Researcher: The target is adenosylcobinamide kinase/adenosylcobinamide-phosphate guanylyltransferase from Bacillota.

Target sequence: MIMITGGSFQNKTAYAMKATGLTESDIIDGAVCTAKDALEAKGIRNYHTLVKRIFMSGEDPLAFTEKLCKASAEAIIMDETGSGIVPIDKNDRLIREAVGRCGCIIAQNCHTVVRVCCGIPTIIKGAEK

Starting binder sequence: NHHSKEEEAVEEAFQETLGNVRPHLELYKNVLASNVSQERKDIAQKAILGFLISVYDYFPKHREEILRIIREVRSLQ

The two are predicted to dock like this:
Amino acid sequence: MIMITGGSFQNKTAYAMKATGLTESDIIDGAVCTAKDALEAKGIRNYHTLVKRIFMSGEDPLAFTEKLCKASAEAIIMDETGSGIVPIDKNDRLIREAVGRCGCIIAQNCHTVVRVCCGIPTIIKGAEK
Amino acid sequence: NHHSKEEEAVEEAFQETLGNVRPHLELYKNVLASNVSQERKDIAQKAILGFLISVYDYFPKHREEILRIIREVRSLQ
């Protein structure tokens, strides 16, 4: 499993497709997908938004993310936390924390982690395999 | 001190966000100073401008300050 992280405007999905060979149809959108579809998907983009939606529904996004890492996913694409807008709202701050914690769970379960910054991908975990 | 609790929360969030803007600006300036292609420089500019526009939208009371930063970014190339 590979994780692609970085800022919102970094072409992360295009990088993930090139790195994995997944097609656009293999990658579902975490902003609109169901949790069940995410557990069956090979690729998930906007995973940070899926975390927000799970949190807002009253479910535990950390437990879901642990389950997801044992399912079908080959690529997870999400925005990083801590380098962007700091929310005013308390619930948004809790969501930001949950996204960061889910990101750590995903990174622990990935062979490769790539961070995209200023359009430049950098491998921060794993090797040239 | 004399601000309401909500106004203090907004100001704190903005100052923390502004602290995140500065490293993005420094990285952009380093990209401009390097030997990379103009295409790479334009990609980096679009990335920092996209971030700044999202900050502008999120903090209505600080829009003038963010606009000054946006103008600075555009003037660097």
């Amino acid at each position: 499993m590979i994780m692609i992280t970085g800022g919102s405007f970094q072409n992360k999905t295009a990088y993930a497709m090139k790195a994995t060979g997944l097609t656009e149809s293999d990658i579902i959108d975490g902003a609109v997908c169901t949790a069940k579809d995410a557990l069956e998907a090979k690729g998930i983009r906007n995973y940070h938004t899926l975390v927000k939606r799970i949190f807002m529904s009253g479910e535990d996004p950390l437990a879901f993310t642990e389950k997801l890492c044992k399912a079908s996913a080959e690529a997870i694409i999400m925005d990083e936390t801590g380098s962007g807008i700091v929310p005013i709202d308390k619930n948004d701050r809790l969501i930001r924390e949950a996204v960061g914690r889910c990101g750590c769970i995903i990174a622990q379960n990935c062979h490769t982690v790539v961070r995209v910054c200023c359009g430049i991908p950098t491998i921060i975990k794993g090797a040239e395999k | 001190n004399h601000h309401s609790k909500e106004e203090e929360a907004v100001e704190e969030a903005f100052q923390e966000t502004l602290g995140n803007v500065r490293p993005h600006l420094e990285l952009y300036k380093n990209v401009l100073a390097s030997n990379v292609s103009q295409e790479r420089k334009d990609i980096a500019q679009k990335a920092i401008l996209g971030f700044l526009i999202s900050v502008y939208d999120y903090f209505p009371k600080h829009r003038e300050e963010i606009l000054r930063i946006i103008r600075e970014v555009r003037s660097l190339q």

Modeller: All structures and binding effects discussed here are predicted, and none is measured.

Researcher: Do the binder replacements leucine 27 to glutamate, arginine 40 to asparagine and alanine 44 to glycine improve binding?

Modeller: Yes, predicted binding rises greatly. Glu27 keeps Leu27's contact with the target's Cys117, loses Cys118 and gains a salt bridge to Arg115. Where Arg40 only grazed the target, Asn40 hydrogen-bonds to its Cys118 backbone and rests against Ile120. Gly44, like the alanine, hardly reaches the target. The new polar pairings probably help, though neither is tested alone. This mutant becomes the parent sequence.

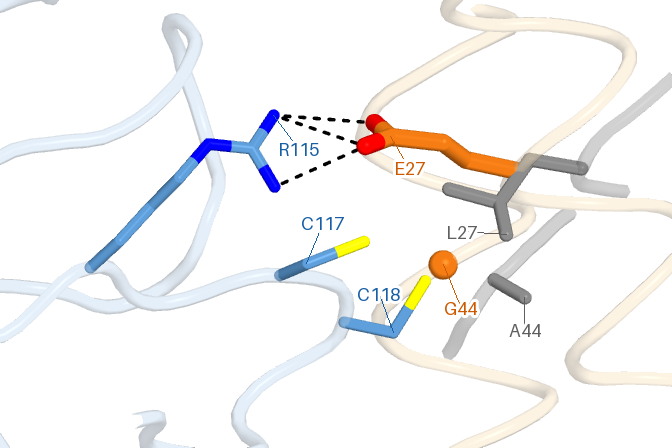
Leucine 27 to glutamate and alanine 44 to glycine, with old side chains gray, new ones orange and the target's Arg115, Cys117 and Cys118 blue. Here and below, any dashes link polar atoms that lie close in one sampled model; a bond that most other predictions lack is treated as absent in the text.

Researcher: Alanine 13 to valine, glutamate 16 to proline and isoleucine 43 to lysine would impair recognition. True?

Modeller: True, predicted recognition suffers badly, and no reliable complex emerges. In the parent, Ala13 meets the target's Ile88, Glu16 its Val86 and Arg93, and Ile43 its Cys118. Proline may distort the first helix, but the other replacements could also contribute.

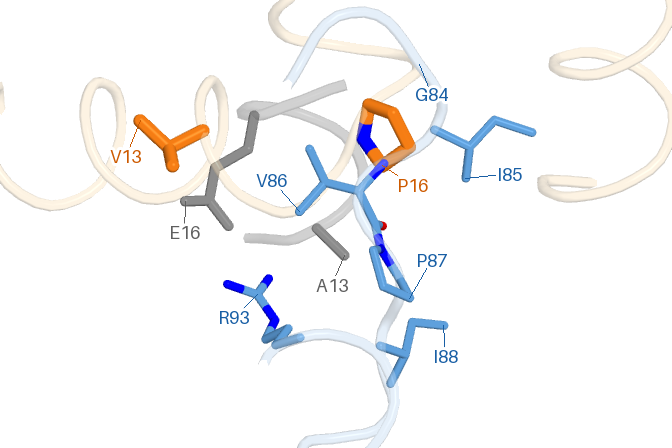
Alanine 13 to valine and glutamate 16 to proline, laid onto the parent's pose near target Val86, Ile88 and Arg93.

Researcher: Would serine 4 to histidine, asparagine 40 to glutamine, isoleucine 43 to methionine and glycine 44 to alanine change binding?

Modeller: Yes, the mutant is predicted to bind more weakly. Gln40 loses the hydrogen bond to the target's Cys118 and the contact with Ile120, suggesting that the shorter amide fits better. Met43 slips off the target's Cys118, although Ala44 now leans on it. Position 4 stays uninvolved.

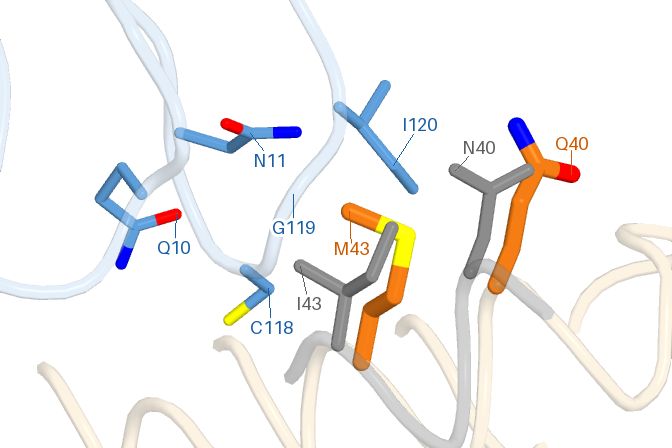
Isoleucine 43 to methionine and asparagine 40 to glutamine near target Cys118, Gly119 and Ile120.

Researcher: Do alanine 13 to tyrosine, histidine 24 to asparagine and alanine 47 to isoleucine help?

Modeller: No, predicted binding is far worse, with no trustworthy placement. The parent's Ala13 and Ala47 sit against the target's Ile88 and Phe9, so larger side chains may crowd them. Asn24 might also miss the target's Ser83 backbone, which His24 hydrogen-bonds to.

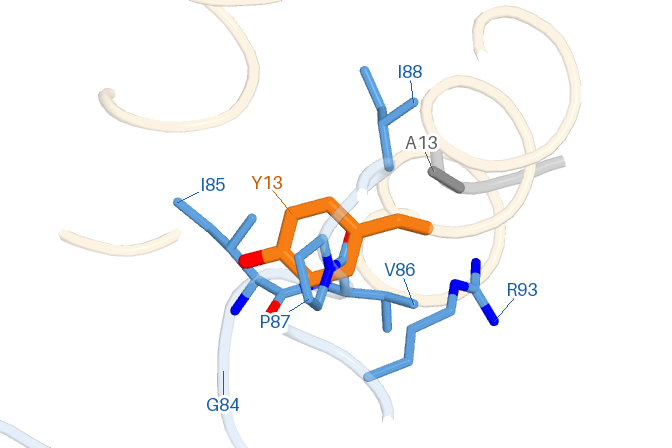
Alanine 13 to tyrosine, laid onto the parent's pose near target Val86, Pro87 and Ile88.

Researcher: Asparagine 20 to glutamate, valine 55 to phenylalanine and phenylalanine 59 to leucine would weaken recognition. True?

Modeller: True, the predicted loss is large and the binding mode uncertain. Asn20 hydrogen-bonds to the backbone of the target's Gly82 and Gly84, and glutamate lacks its side-chain donor. Val55 and Phe59 both cover the target's Ile85, so resizing them may spoil that fit.

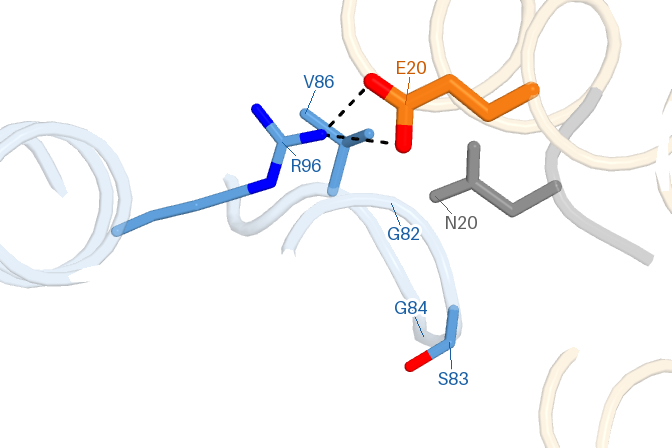
Asparagine 20 to glutamate near target Gly82, Ser83 and Gly84.

Researcher: Would glutamate 27 to arginine, phenylalanine 51 to valine and phenylalanine 59 to isoleucine make a difference?

Modeller: Yes, predicted binding is much weaker, without a dependable pose. Arg27 would replace the salt bridge to the target's Arg115 with like charges. The mutant also removes rings that lie against the target's Gly84, Ile85 and Ile88, so the cause is not isolated.

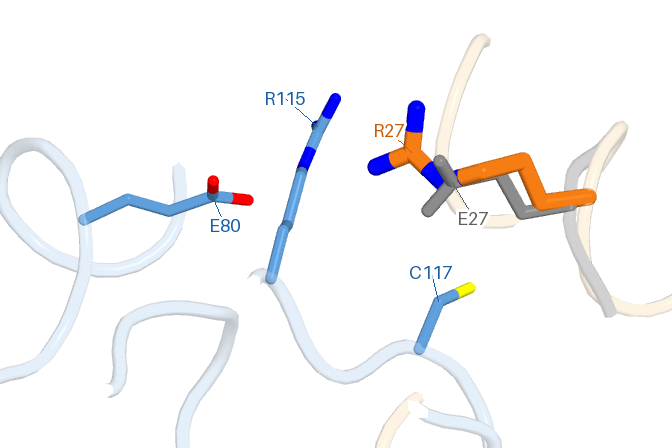
Glutamate 27 to arginine near target Glu80, Arg115 and Cys117.

Researcher: Do valine 10 to serine, alanine 13 to phenylalanine and glutamate 16 to glutamine strengthen binding?

Modeller: No, predicted binding drops sharply, and the mutant cannot be placed with confidence. Val10 and Ala13 give the target's Ile88 a nonpolar seat, for which serine may be too polar and phenylalanine too big. Gln16 cannot keep the salt bridge to the target's Arg93, though that may matter little.

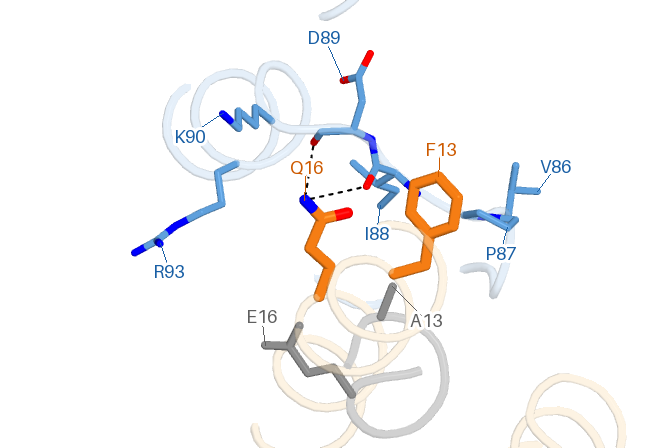
Alanine 13 to phenylalanine and glutamate 16 to glutamine near target Val86, Ile88 and Arg93.

Researcher: Threonine 17 to isoleucine, asparagine 20 to threonine and isoleucine 43 to methionine would harm recognition. True?

Modeller: True, modelled recognition is severely impaired, and no clear arrangement appears. Thr17 touches the target's Ile85 and hydrogen-bonds to its Val86 backbone, but isoleucine has no hydroxyl to offer. Thr20 may be too short for Asn20's bonds, while Met43's share is unknown.

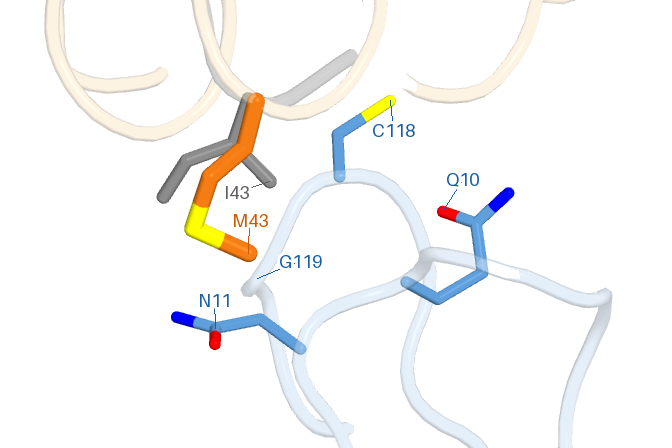
Isoleucine 43 to methionine, laid onto the parent's pose near target Asn11, Cys118 and Gly119.

Researcher: Would isoleucine 43 to valine, alanine 47 to arginine and valine 55 to alanine alter binding?

Modeller: Yes, it is expected to be far weaker. Arg47 leaves the target's Phe9 for Gln10 and forms a salt bridge with Glu80, but also approaches the positive Arg115. Ala55 nearly loses the target's Ile85, while Val43 keeps Cys118. Repulsion and lost nonpolar contact may outweigh the new bridge.

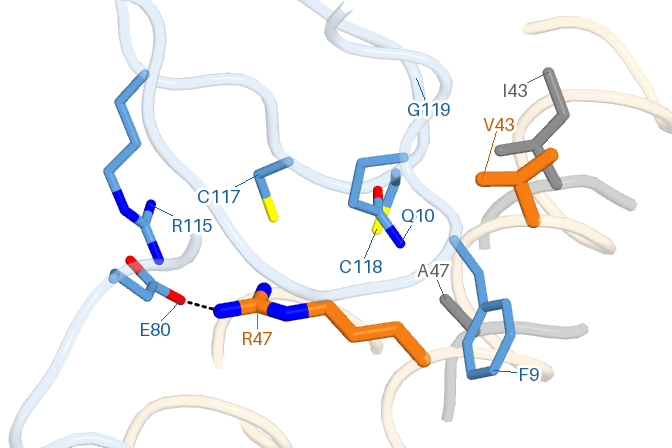
Alanine 47 to arginine and isoleucine 43 to valine near target Phe9, Glu80, Arg115 and Cys118.

Researcher: Do alanine 13 to glutamine, glutamate 27 to aspartate, alanine 47 to glutamate and glycine 50 to glutamate improve binding?

Modeller: No, predicted binding is much worse. Gln13 adds a hydrogen bond to the target's Val86 backbone, and Asp27 keeps the bridge to Arg115. However, Glu47 trades the target's Phe9 for a hydrogen bond to Gln10, Glu50 makes no lasting contact, and the binder's Tyr58 loses its packing with the target's Ile88. The added bonds apparently cannot repay the lost packing.

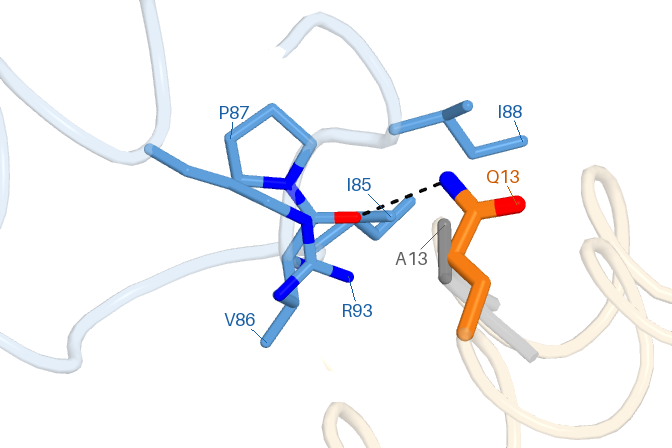
Alanine 13 to glutamine near target Val86, Pro87 and Ile88.

Researcher: Glutamate 16 to leucine, phenylalanine 51 to leucine, isoleucine 53 to threonine and serine 54 to aspartate would impair recognition. True?

Modeller: Not true; predicted recognition improves. Leu16 stays against the target's Val86, a good nonpolar match, so the old bridge to Arg93 seems dispensable. Leu51 loosens contact with the target's Gly84, which the binder's Asn20 now lies against. Asp54 only brushes the target's Phe9 and Ile85, and position 53 remains uninvolved. These contacts do not clearly explain the gain. This mutant is the new parent sequence.

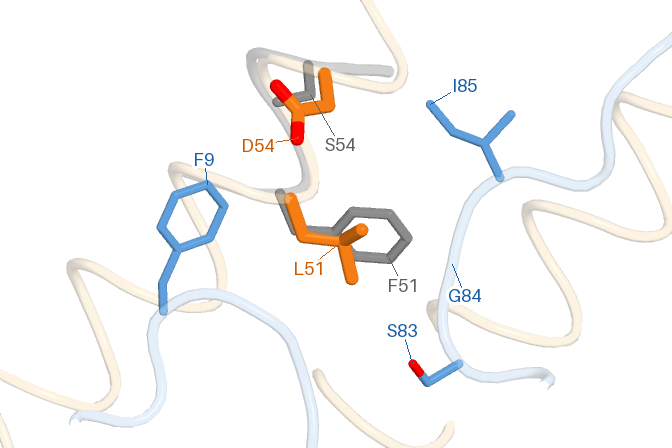
Phenylalanine 51 to leucine and serine 54 to aspartate near target Phe9, Gly84 and Ile85.

Researcher: Would asparagine 20 to methionine, glutamate 27 to arginine and aspartate 54 to lysine shift binding?

Modeller: Yes, the prediction is weaker binding. Met20 touches the target's Gly82 but loses the hydrogen bond to Gly84, and Arg27 puts a positive charge beside Arg115 in place of a salt bridge. Both plausibly cost more than Lys54 gains against the target's Phe9.

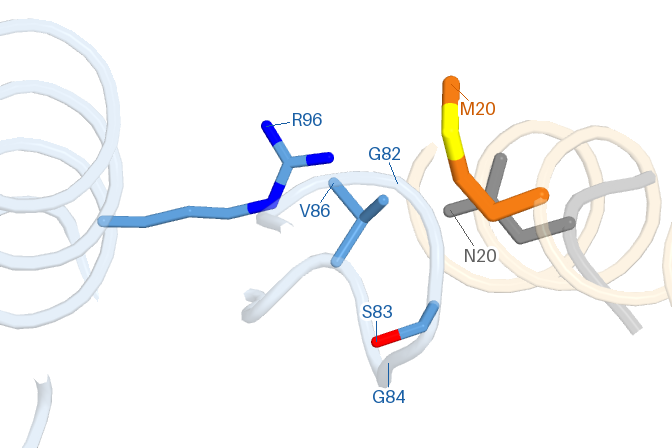
Asparagine 20 to methionine near target Gly82, Ser83 and Gly84.

Researcher: Do valine 55 to phenylalanine, tyrosine 58 to glutamine and phenylalanine 59 to tyrosine help binding?

Modeller: No, computed binding falls steeply. Tyr58 spans the target's Ile85, Pro87 and Ile88 and hydrogen-bonds to the Ile88 backbone, whereas Gln58 merely skims them. Losing that broad ring is the likeliest cause, even though Phe55 presses closer to the target's Ile85 and Tyr59 gains a bond to its Val86 backbone.

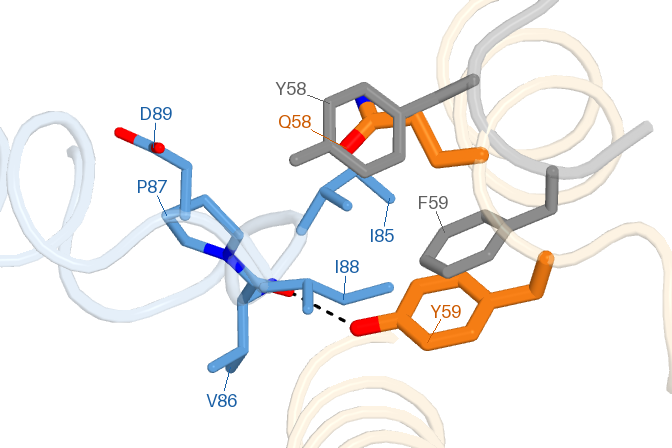
Tyrosine 58 to glutamine and phenylalanine 59 to tyrosine near target Ile85, Val86, Pro87 and Ile88.

Researcher: Asparagine 20 to histidine, valine 31 to leucine, asparagine 40 to glutamine and glycine 50 to isoleucine would hurt recognition. True?

Modeller: True, predicted recognition is far poorer, with no credible pose. Replacing both asparagines endangers hydrogen bonds to the backbone of the target's Gly84 and Cys118. Leu31 and Ile50 also add bulk near its Cys118 and Phe9, which may not fit.

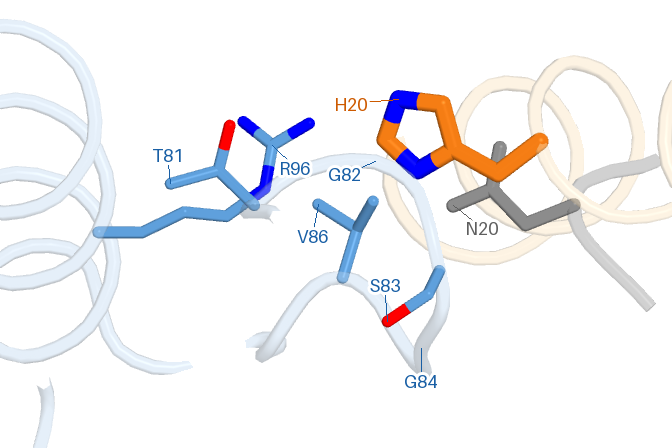
Asparagine 20 to histidine near target Gly82, Ser83 and Gly84.

Researcher: Would leucine 16 to lysine, isoleucine 43 to arginine and leucine 51 to phenylalanine affect binding?

Modeller: Yes, modelled binding is much weaker. Lys16 still meets the target's Val86, and Phe51 regains Gly84. Arg43, however, gives up Ile43's close fit with the target's Cys118 and Gly119. The binder's Asn40 loses its hydrogen bond and Ala47 leaves the target's Phe9, suggesting that the second helix sits less well.

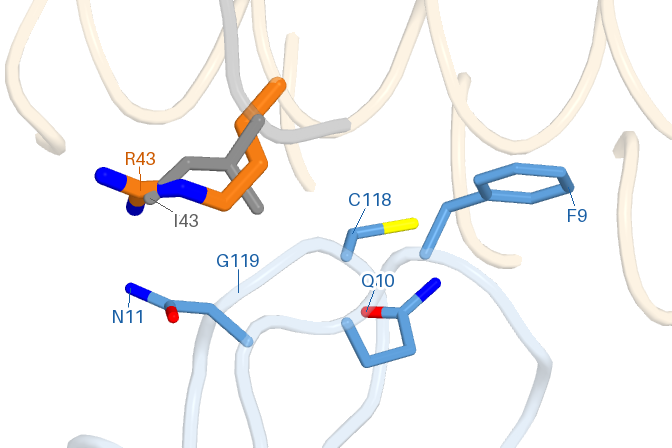
Isoleucine 43 to arginine near target Asn11, Cys118 and Gly119.

Researcher: Do isoleucine 43 to methionine, leucine 51 to glutamate and phenylalanine 59 to leucine raise binding?

Modeller: No, predicted binding is far lower despite new contacts. Met43 additionally reaches the target's Gln10 and Asn11, and Glu51 hydrogen-bonds to its Gly84 backbone. But Leu59 scarcely reaches the target's Ile88, and the binder's Ala47 again leaves the target's Phe9. Those losses, or partly burying Glu51's charge, may be responsible.

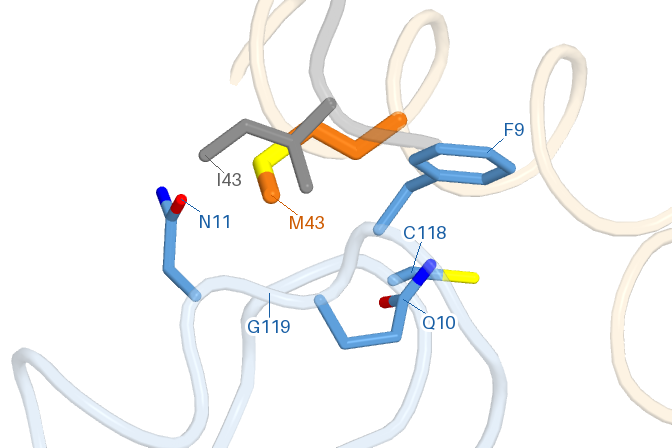
Isoleucine 43 to methionine near target Gln10, Asn11, Cys118 and Gly119.

Researcher: Histidine 24 to glutamine, histidine 62 to tyrosine and glutamate 65 to arginine would impair recognition. True?

Modeller: Not true; recognition is predicted to improve. In this parent, His24 simply rests on the target's Ser83, while Gln24 also hydrogen-bonds to its backbone. The binder's Asn20 shifts its packing from the target's Gly84 to Gly82. Positions 62 and 65 have no lasting target contact, so Gln24 is the likeliest contributor, though indirect effects remain possible. This mutant becomes the parent sequence.

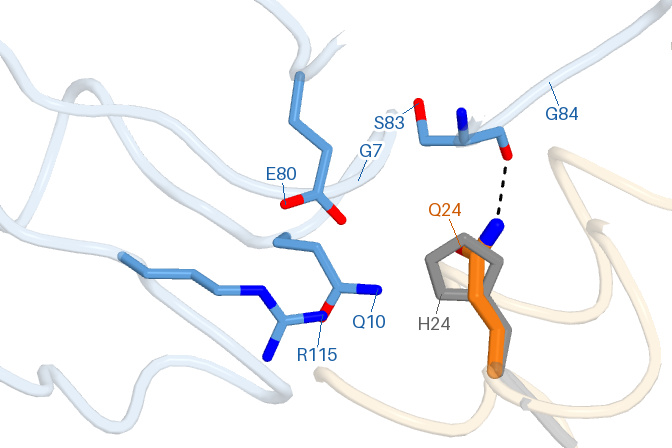
Histidine 24 to glutamine near target Gln10, Ser83 and Gly84.

Researcher: Would valine 10 to isoleucine, alanine 13 to tyrosine and asparagine 30 to lysine change binding?

Modeller: Yes, predicted binding is far weaker and the placement unreliable. Asn30 has no steady target partner, but Val10 and Ala13 both meet the target's Ile88. Every mutant enlarging Ala13 fares much worse, which suggests little room there, although each carries other replacements.

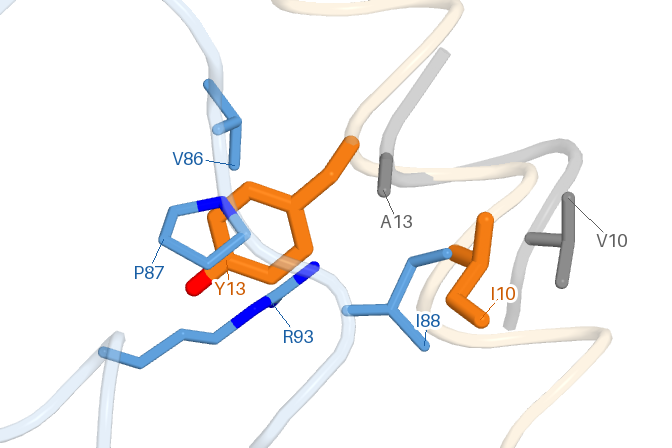
Alanine 13 to tyrosine and valine 10 to isoleucine, laid onto the parent's pose near target Val86, Pro87 and Ile88.

Researcher: Which design comes out best, and what does this target want?

Modeller: The best is the parent that gained Gln24, Tyr62 and Arg65, keeping Glu27, Asn40, Gly44, Leu16, Leu51, Thr53 and Asp54 from earlier mutants. It has a confidently modelled interface and is predicted to bind far better than the starting binder.

Final binder sequence: NHHSKEEEAVEEAFQLTLGNVRPQLEEYKNVLASNVSQENKDIGQKAILGLLTDVYDYFPKYRERILRIIREVRSLQ

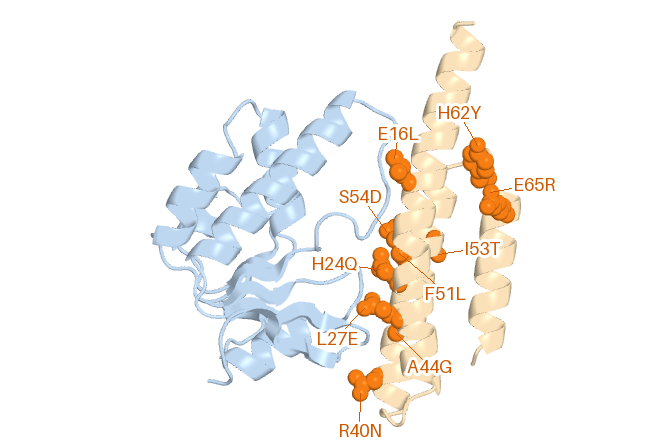
The whole final complex, with the target pale blue, the binder pale orange and side chains that differ from the start as orange spheres.

Modeller: The predictions favor a snug nonpolar surface for the target's loop from Ile85 to Ile88, supplied by the binder's Val10, Ala13, Leu16 and aromatic Tyr58 and Phe59. They also favor polar side chains of the right length to reach exposed backbone: Thr17 for the target's Val86, Asn20 for Gly82 and Gly84, Gln24 for Ser83, and Asn40 for Cys118.

Nearby, they favor an acidic residue at binder position 27 facing the target's Arg115, nonpolar Val31 and Ile43 against its Cys118, and small Ala47 against its Phe9.

Since replacements come in groups, single-position preferences remain inferences. Still, the predictions argue against bulk at binder positions 13 and 47, positive charge at 27 or 43, replacing Asn20 or Asn40, and giving up the rings at 58 and 59, even when the mutant gains a hydrogen bond elsewhere.